Designing a nanobody against an ester cyclase

The target is an ester cyclase from Pseudonocardiaceae, or possibly one domain of it. The binding site is a largely helical surface, rich in acidic residues and bordered by loops and a strand.

Target sequence: MSEENIELVRFVTEEGLNKGNLGFINDVFADDYEVHTAGLQLPKGPTAFKMAVEFWKRAFPDFTCGIQEMFAAGDLVGLRFRTTGTHTGPLMWMPPTHGTFVVEGVDLHRVRDGKVTESWISDDFPRILFELGIVEEPKPPVGAGGPPQGVAIPEAKAS

Starting nanobody sequence: QVQLQESGGGLVQAGGSLRLSCAASGSLNSKSVMGWYRQAPGKQRELVAAITYRRRTYYANSVKGRFTISRDNAANTVYLQMNSLKPEDTAVYYCNVRPGVGYPDSEEYWGQGTQVTVSS

Computed backbone of the complex, before any changes:
């Protein structure tokens, strides 16, 4: 059950996303499949997965989602991955930069009755834009007498 | 380290049937996936069907309802029953195995291919 759910998500990732083979999607995605990803409105059902694959492969024909870790808990499958690609096609309205990226991300998938019913996608898209040079990465402010910008080391000493 | 041998291809008239088989040498475990891909001249290699150790099946839409994949876990052999064949099914068919070892990525092995030709 949990092992079978992990195998399904691995198959979808490797065959669908990495190889671009979409001929099986009606067998593995529920008719009411929902995808949760920031900034995109996707239809319900297997078409959502097709559109996501086409989005990535249009801009990055060599796009690869390298699976790093997987686990299951009940009907949920967690996936930590590292994505790579070369920007040789258009990304929405943005022309190719010919840059490359290597970024990490996490996804969560719900699997019921042998089908993916819901996905929460966190693909770190802003990091991709920074690595391609499309958007300049914000730099931490350099304050007088303050420490260098560190995540979650904000105001302990000020309090 | 896994060797694959396909058999069962050939020439058949449209509407006919063929049965492909592929025997794997080497160790396959309970995470293994066996399958068939095909490649027509000038086209990309595409998945036709895959089957897990627990016999979960996956089919390309173009063959669903006409092709049936099965496996014999004791013999490490995968079969593809191809019915109602169409000229569009003409291709070299490749056996594919992921033996279920090598986390995080499993190694992937390919057979040499067997020609299937469907005449109209």

Every structure and binding outcome here is computed rather than measured. Residues are numbered sequentially along each chain, without antibody numbering. Each trial mutates the nanobody and is compared with the incumbent, the best design so far.

Q: Binder G102, in CDR3, has no steady contact with the target. Would G102E be an upgrade for predicted binding?

A: Yes, an upgrade, and G102E is carried forward. The glutamate makes no steady contact either, so the contacts do not explain the gain.

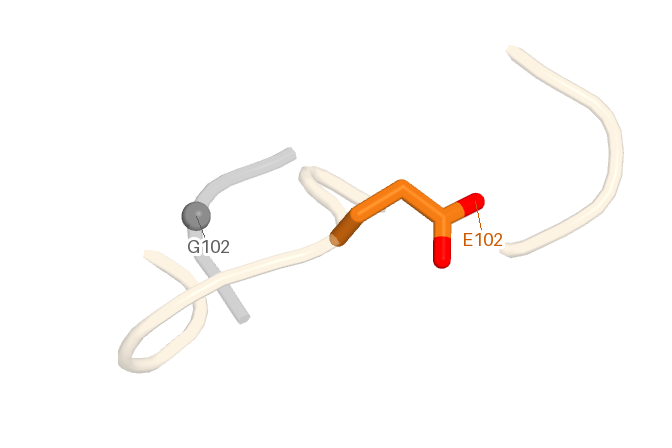
G102E, with the old binder laid onto the new pose and no target residue near enough to draw; close-ups show old side chains in gray, new ones in orange and target residues in blue. The close-ups each come from a single predicted structure, whose polar contacts are dashed; the text counts only contacts that most of the models share.

Q: Binder R56, in CDR2, hydrogen-bonds to the backbone of target D27 and G114 and packs against G114. What is the expected affinity change for R56D?

A: A large decrease, with no reliable pose. Aspartate is short and cannot donate hydrogen bonds to backbone carbonyls, and nearby target acids probably repel it.

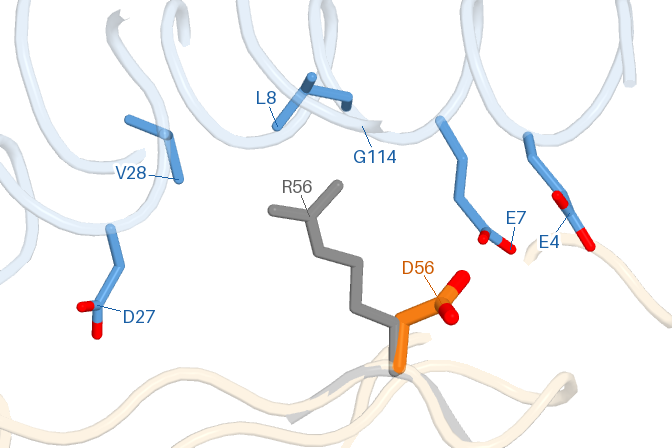
R56D laid onto the earlier design's pose, with target E4, E7, D27 and G114.

Q: Binder E108, in CDR3, forms a salt bridge with target K19. Does E108S gain or lose predicted affinity?

A: It loses affinity. Serine makes no steady contact, and binder K31 now lies near the like-charged target R10. The missing salt bridge is the likeliest cause.

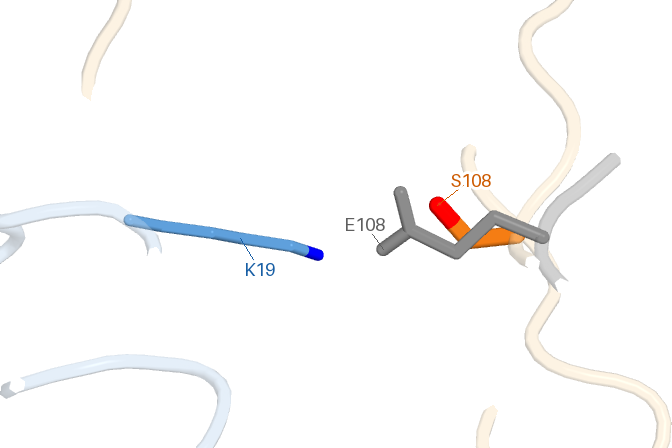
E108S with target K19.

Q: Suppose R56L replaces the arginine that bonds to the backbone of target D27 and G114. Would modelled binding improve?

A: No, it is a large downgrade, and the model cannot place the binder with confidence. Leucine adds no negative charge, so losing arginine's hydrogen bonds and positive charge seems damaging enough.

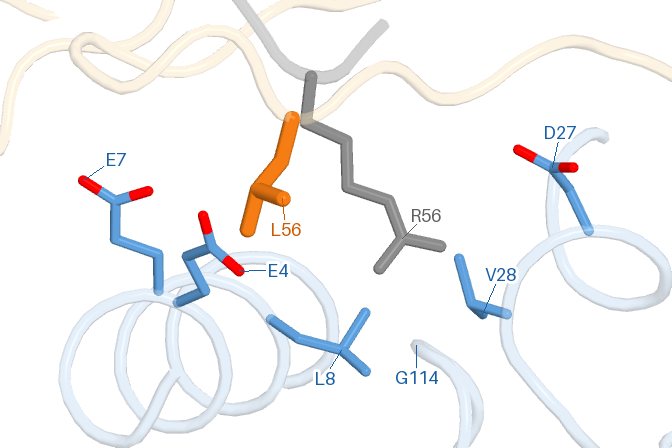
R56L with target L8, D27, V28 and G114.

Q: Binder P104, in CDR3, only grazes target I67. What is the expected affinity change for P104T?

A: None to speak of, and the incumbent stays. Threonine grazes I67 too, suggesting that the proline ring matters little here.

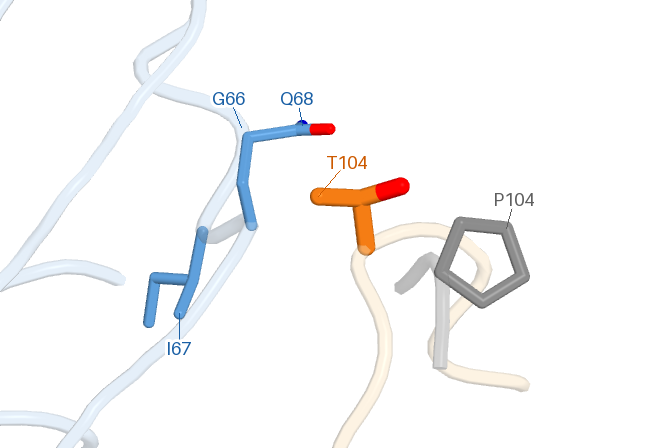
P104T with target G66, I67 and Q68.

Q: Binder R56 bonds to the backbone of target D27 and G114, while Y103, in CDR3, packs against target Q68 and E69. Does combining R56Y and Y103S gain or lose predicted affinity?

A: It loses a great deal, and no dependable pose emerges. The other substitutions at 56 make R56Y a suspect, but serine also removes a packing ring, and the effects cannot be separated.

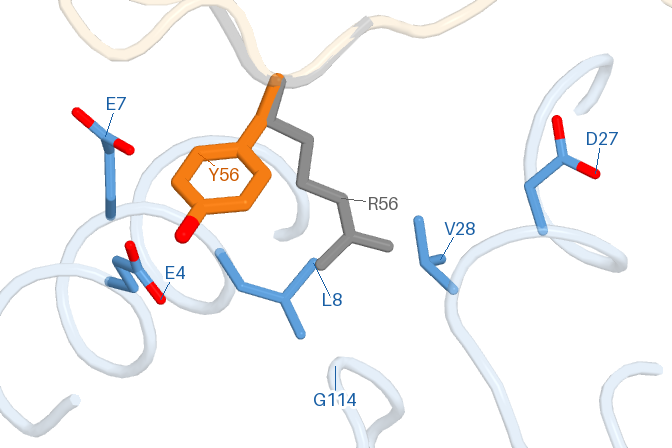
R56Y laid onto the earlier design's pose, with target D27, V28 and G114.

Q: Suppose R56H puts histidine in place of the arginine that reaches target D27 and G114. Would that be an upgrade for predicted binding?

A: No, a downgrade. Histidine hydrogen-bonds to target E4 and packs against it instead. It retains a pose, perhaps because it can still donate a hydrogen bond, but seems too short to do arginine's job.

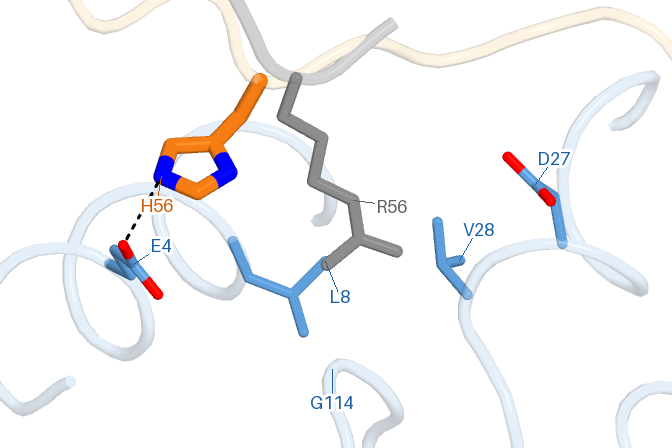
R56H with target E4, D27 and G114.

Q: Binder Y59, in CDR2, lightly brushes target G23, F24 and D27. What is the expected affinity change for Y59P?

A: A large increase, and Y59P joins G102E in the incumbent. Proline brushes the same residues, while binder V33 gains packing against target F11. Proline may hold the local backbone in a helpful shape, though its own contacts do not account for the gain.

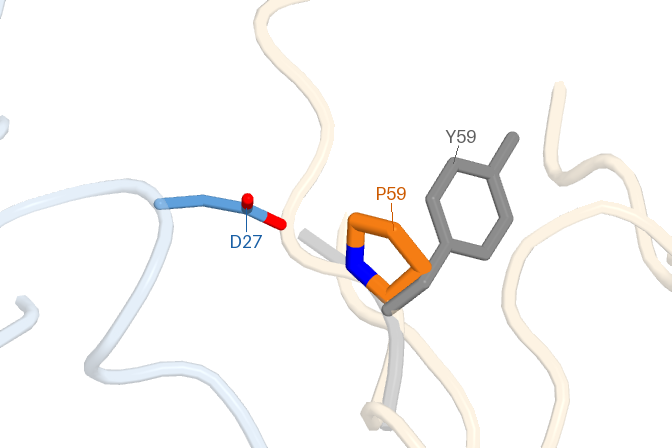
Y59P with target D27.

Q: In the incumbent, binder K31, in CDR1, sits near the like-charged target R10. Does K31L gain or lose predicted affinity?

A: It loses affinity. Leucine only skims target I6 and R10. Binder T52 and R56 gain hydrogen bonds to target E7 and the D27 backbone, respectively, but binder N61 loses its backbone bond to target G23, and binder Y103 stops packing against R10. Lysine may suit this acidic surface despite its positive neighbor.

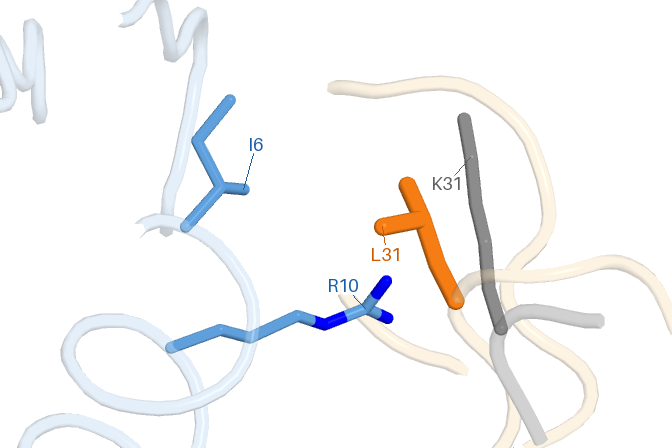
K31L with target I6 and R10.

Q: Binder R98, in CDR3, forms salt bridges with target E14 and E15, close to the positive target K19. Would R98W be an upgrade for modelled binding?

A: No, a large downgrade, leaving no trustworthy pose. Tryptophan is bulky and uncharged, and the lost salt bridges probably outweigh any relief from repulsion by K19.

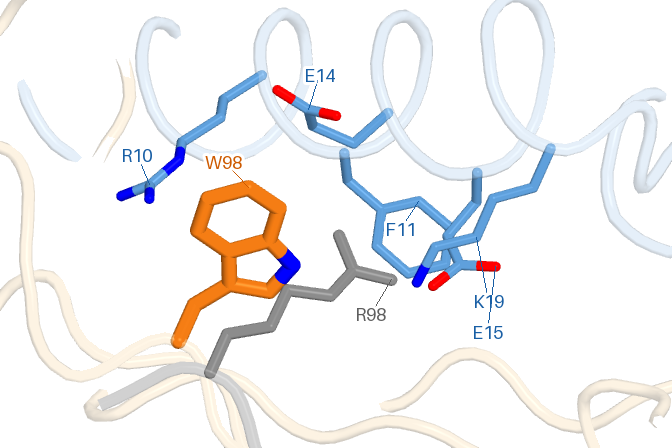
R98W with target E14, E15 and K19.

Q: Binder R54, in CDR2, packs against target E3 and forms a salt bridge with E7. Binder Y103 hydrogen-bonds to target R10 and packs against R10, I67, Q68 and M70. What is the expected affinity change for R54H with Y103F?

A: An increase, and both are carried forward. Histidine hydrogen-bonds to target E3 and E7 and packs against E3, E4 and E7. Phenylalanine gives up the hydrogen bond but keeps the packing, adding target E69. Binder K31 gains a salt bridge with E3, binder T52 bonds to E7, and binder L47 takes over from V33 and A50 against target F11. The fit along the helix may be better, but neither mutation can be credited alone.

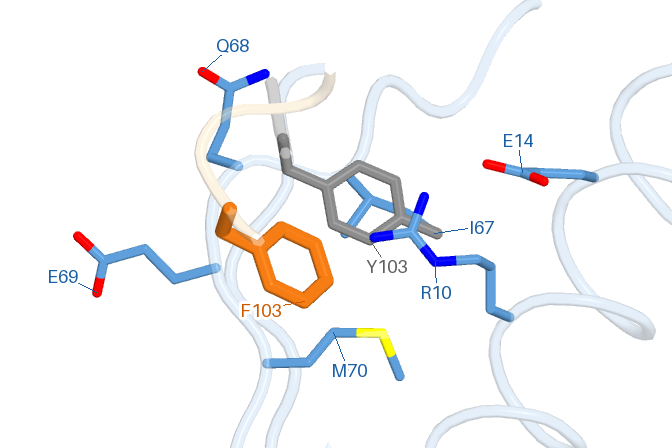
Y103F with target R10, I67, Q68, E69 and M70.

Q: Binder Y53, in CDR2, makes only glancing contact with target E7. Does Y53L gain or lose predicted affinity?

A: It loses a great deal. Leucine's contact is equally faint, but binder L47 and Y58 come off target F24, and binder V101 comes off target E3. The tyrosine may support the loop shape or binding angle that those contacts need.

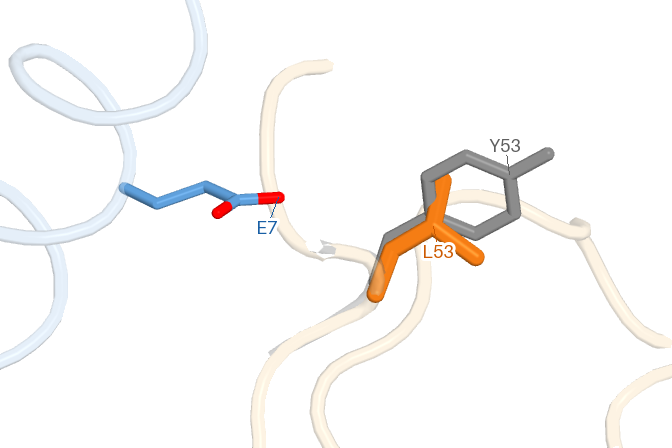
Y53L with target E7.

Q: Binder T52, in CDR2, hydrogen-bonds to target E7 and packs against it, while V101, in CDR3, packs against target E3, I6 and E7. Would T52E with V101Y be an upgrade for predicted binding?

A: No, a downgrade. The glutamate sits near the like-charged E7, the tyrosine just grazes target R10, and binder H54 loses hold of E3. Charge repulsion, a ring too large for valine's place, or both could be responsible.

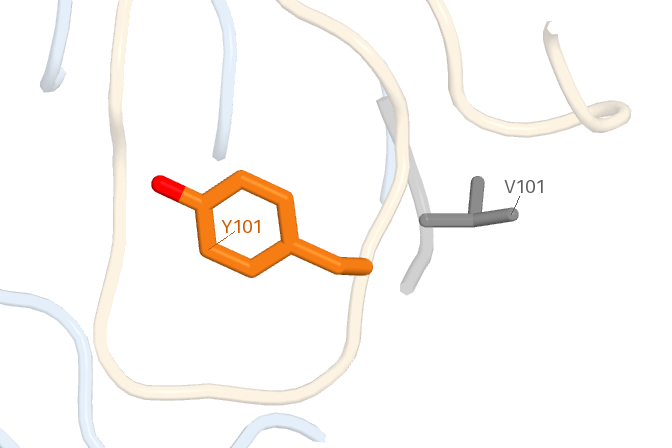
V101Y, with the old binder laid onto the new pose and no target residue near enough to draw.

Q: Binder T52 bonds to target E7, and binder P104 now has no steady target contact. What is the expected affinity change for T52E with P104R?

A: A decrease. The glutamate only brushes target E7 and L8, and the arginine finds no steady partner. Binder K31 and H54 lose their bonds to target E3. Both T52E variants give up threonine's hydrogen bond, a plausible shared cause, though neither isolates it.

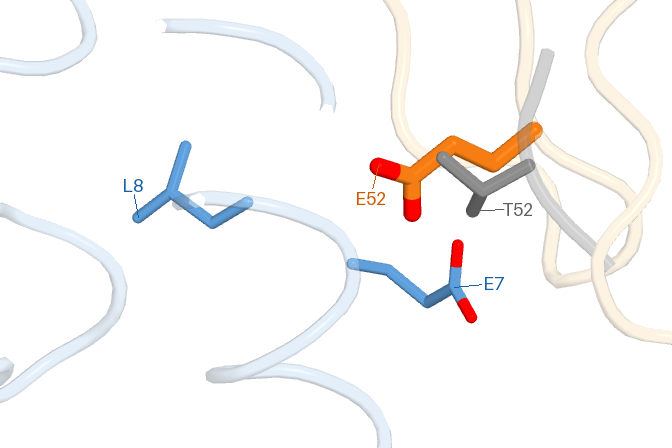
T52E with target E7 and L8.

Q: Binder Y58, in CDR2, packs against target F11, F24 and V28. Does Y58I gain or lose predicted affinity?

A: It loses affinity. Isoleucine touches the same residues, and binder R56 gains a salt bridge with target D27, but binder N61 loses its bond to target G23, and binder V101 leaves target E3 and I6. A broad ring probably fills this hydrophobic patch better.

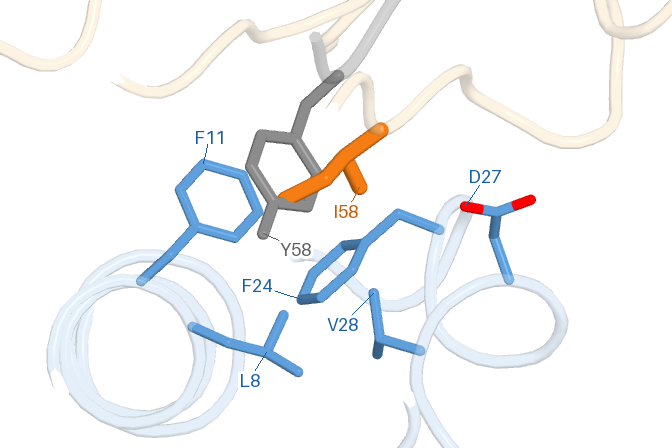
Y58I with target F11, F24 and V28.

Q: Binder H54 hydrogen-bonds to target E3 and E7 and packs against them and E4, while binder P104 has no steady partner. Would H54R with P104R be an upgrade for modelled binding?

A: No, a downgrade. R54 forms salt bridges with E3 and E7, and R104 skims target I67 and Q68. However, binder K31 loses its bridge to E3, and binder L47 leaves target F11 and F24. Extra salt bridges may not make up for a shifted fit, although either mutation could be the cause.

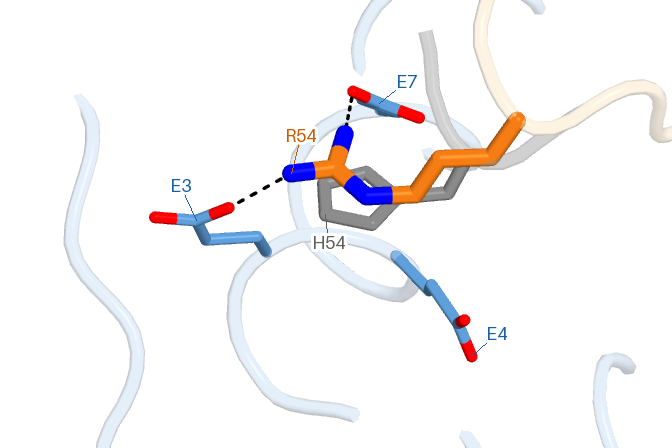
H54R with target E3, E4 and E7.

The best design overall carries R54H, Y59P, G102E and Y103F. It is predicted to bind far better than the start, with a confidently modelled interface.

Final nanobody sequence: QVQLQESGGGLVQAGGSLRLSCAASGSLNSKSVMGWYRQAPGKQRELVAAITYHRRTYPANSVKGRFTISRDNAANTVYLQMNSLKPEDTAVYYCNVRPGVEFPDSEEYWGQGTQVTVSS

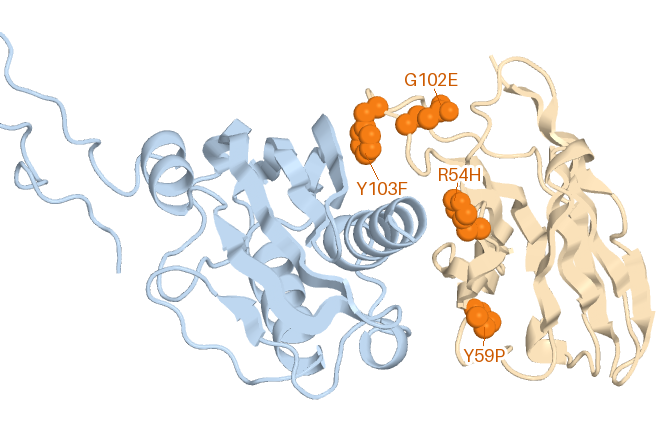
The final complex, with the target in pale blue, the binder in pale orange and side chains that differ from the start as orange spheres.

The predictions favor a binder that meets this target's polar groups with matching partners. The clearest needs are arginine at binder position 56, for the backbone of target D27 and G114, and at 98, for target E14 and E15. Glutamate at binder 108 suits target K19, and lysine at 31 suits target E3. On less isolated evidence, threonine at 52 and histidine at 54 suit the acidic patch around target E7. Binder Y37, K64 and D105 add modelled polar contacts but are untested.

For packing, the predictions favor tyrosine at binder 58 against target F11, F24 and V28 and, more tentatively, valine at 101 against target I6 and phenylalanine at 103 between target R10 and the strand from I67 to M70. They also favor Y53, P59 and E102 in the binder, despite little or no direct contact.

They disfavor replacing either key arginine, removing the charge at 31 or 108, and exchanging the rings at 53 or 58 for aliphatic side chains. Glutamate at 52, tyrosine at 101 and arginine at 104 also look unpromising, though each appears only in combinations.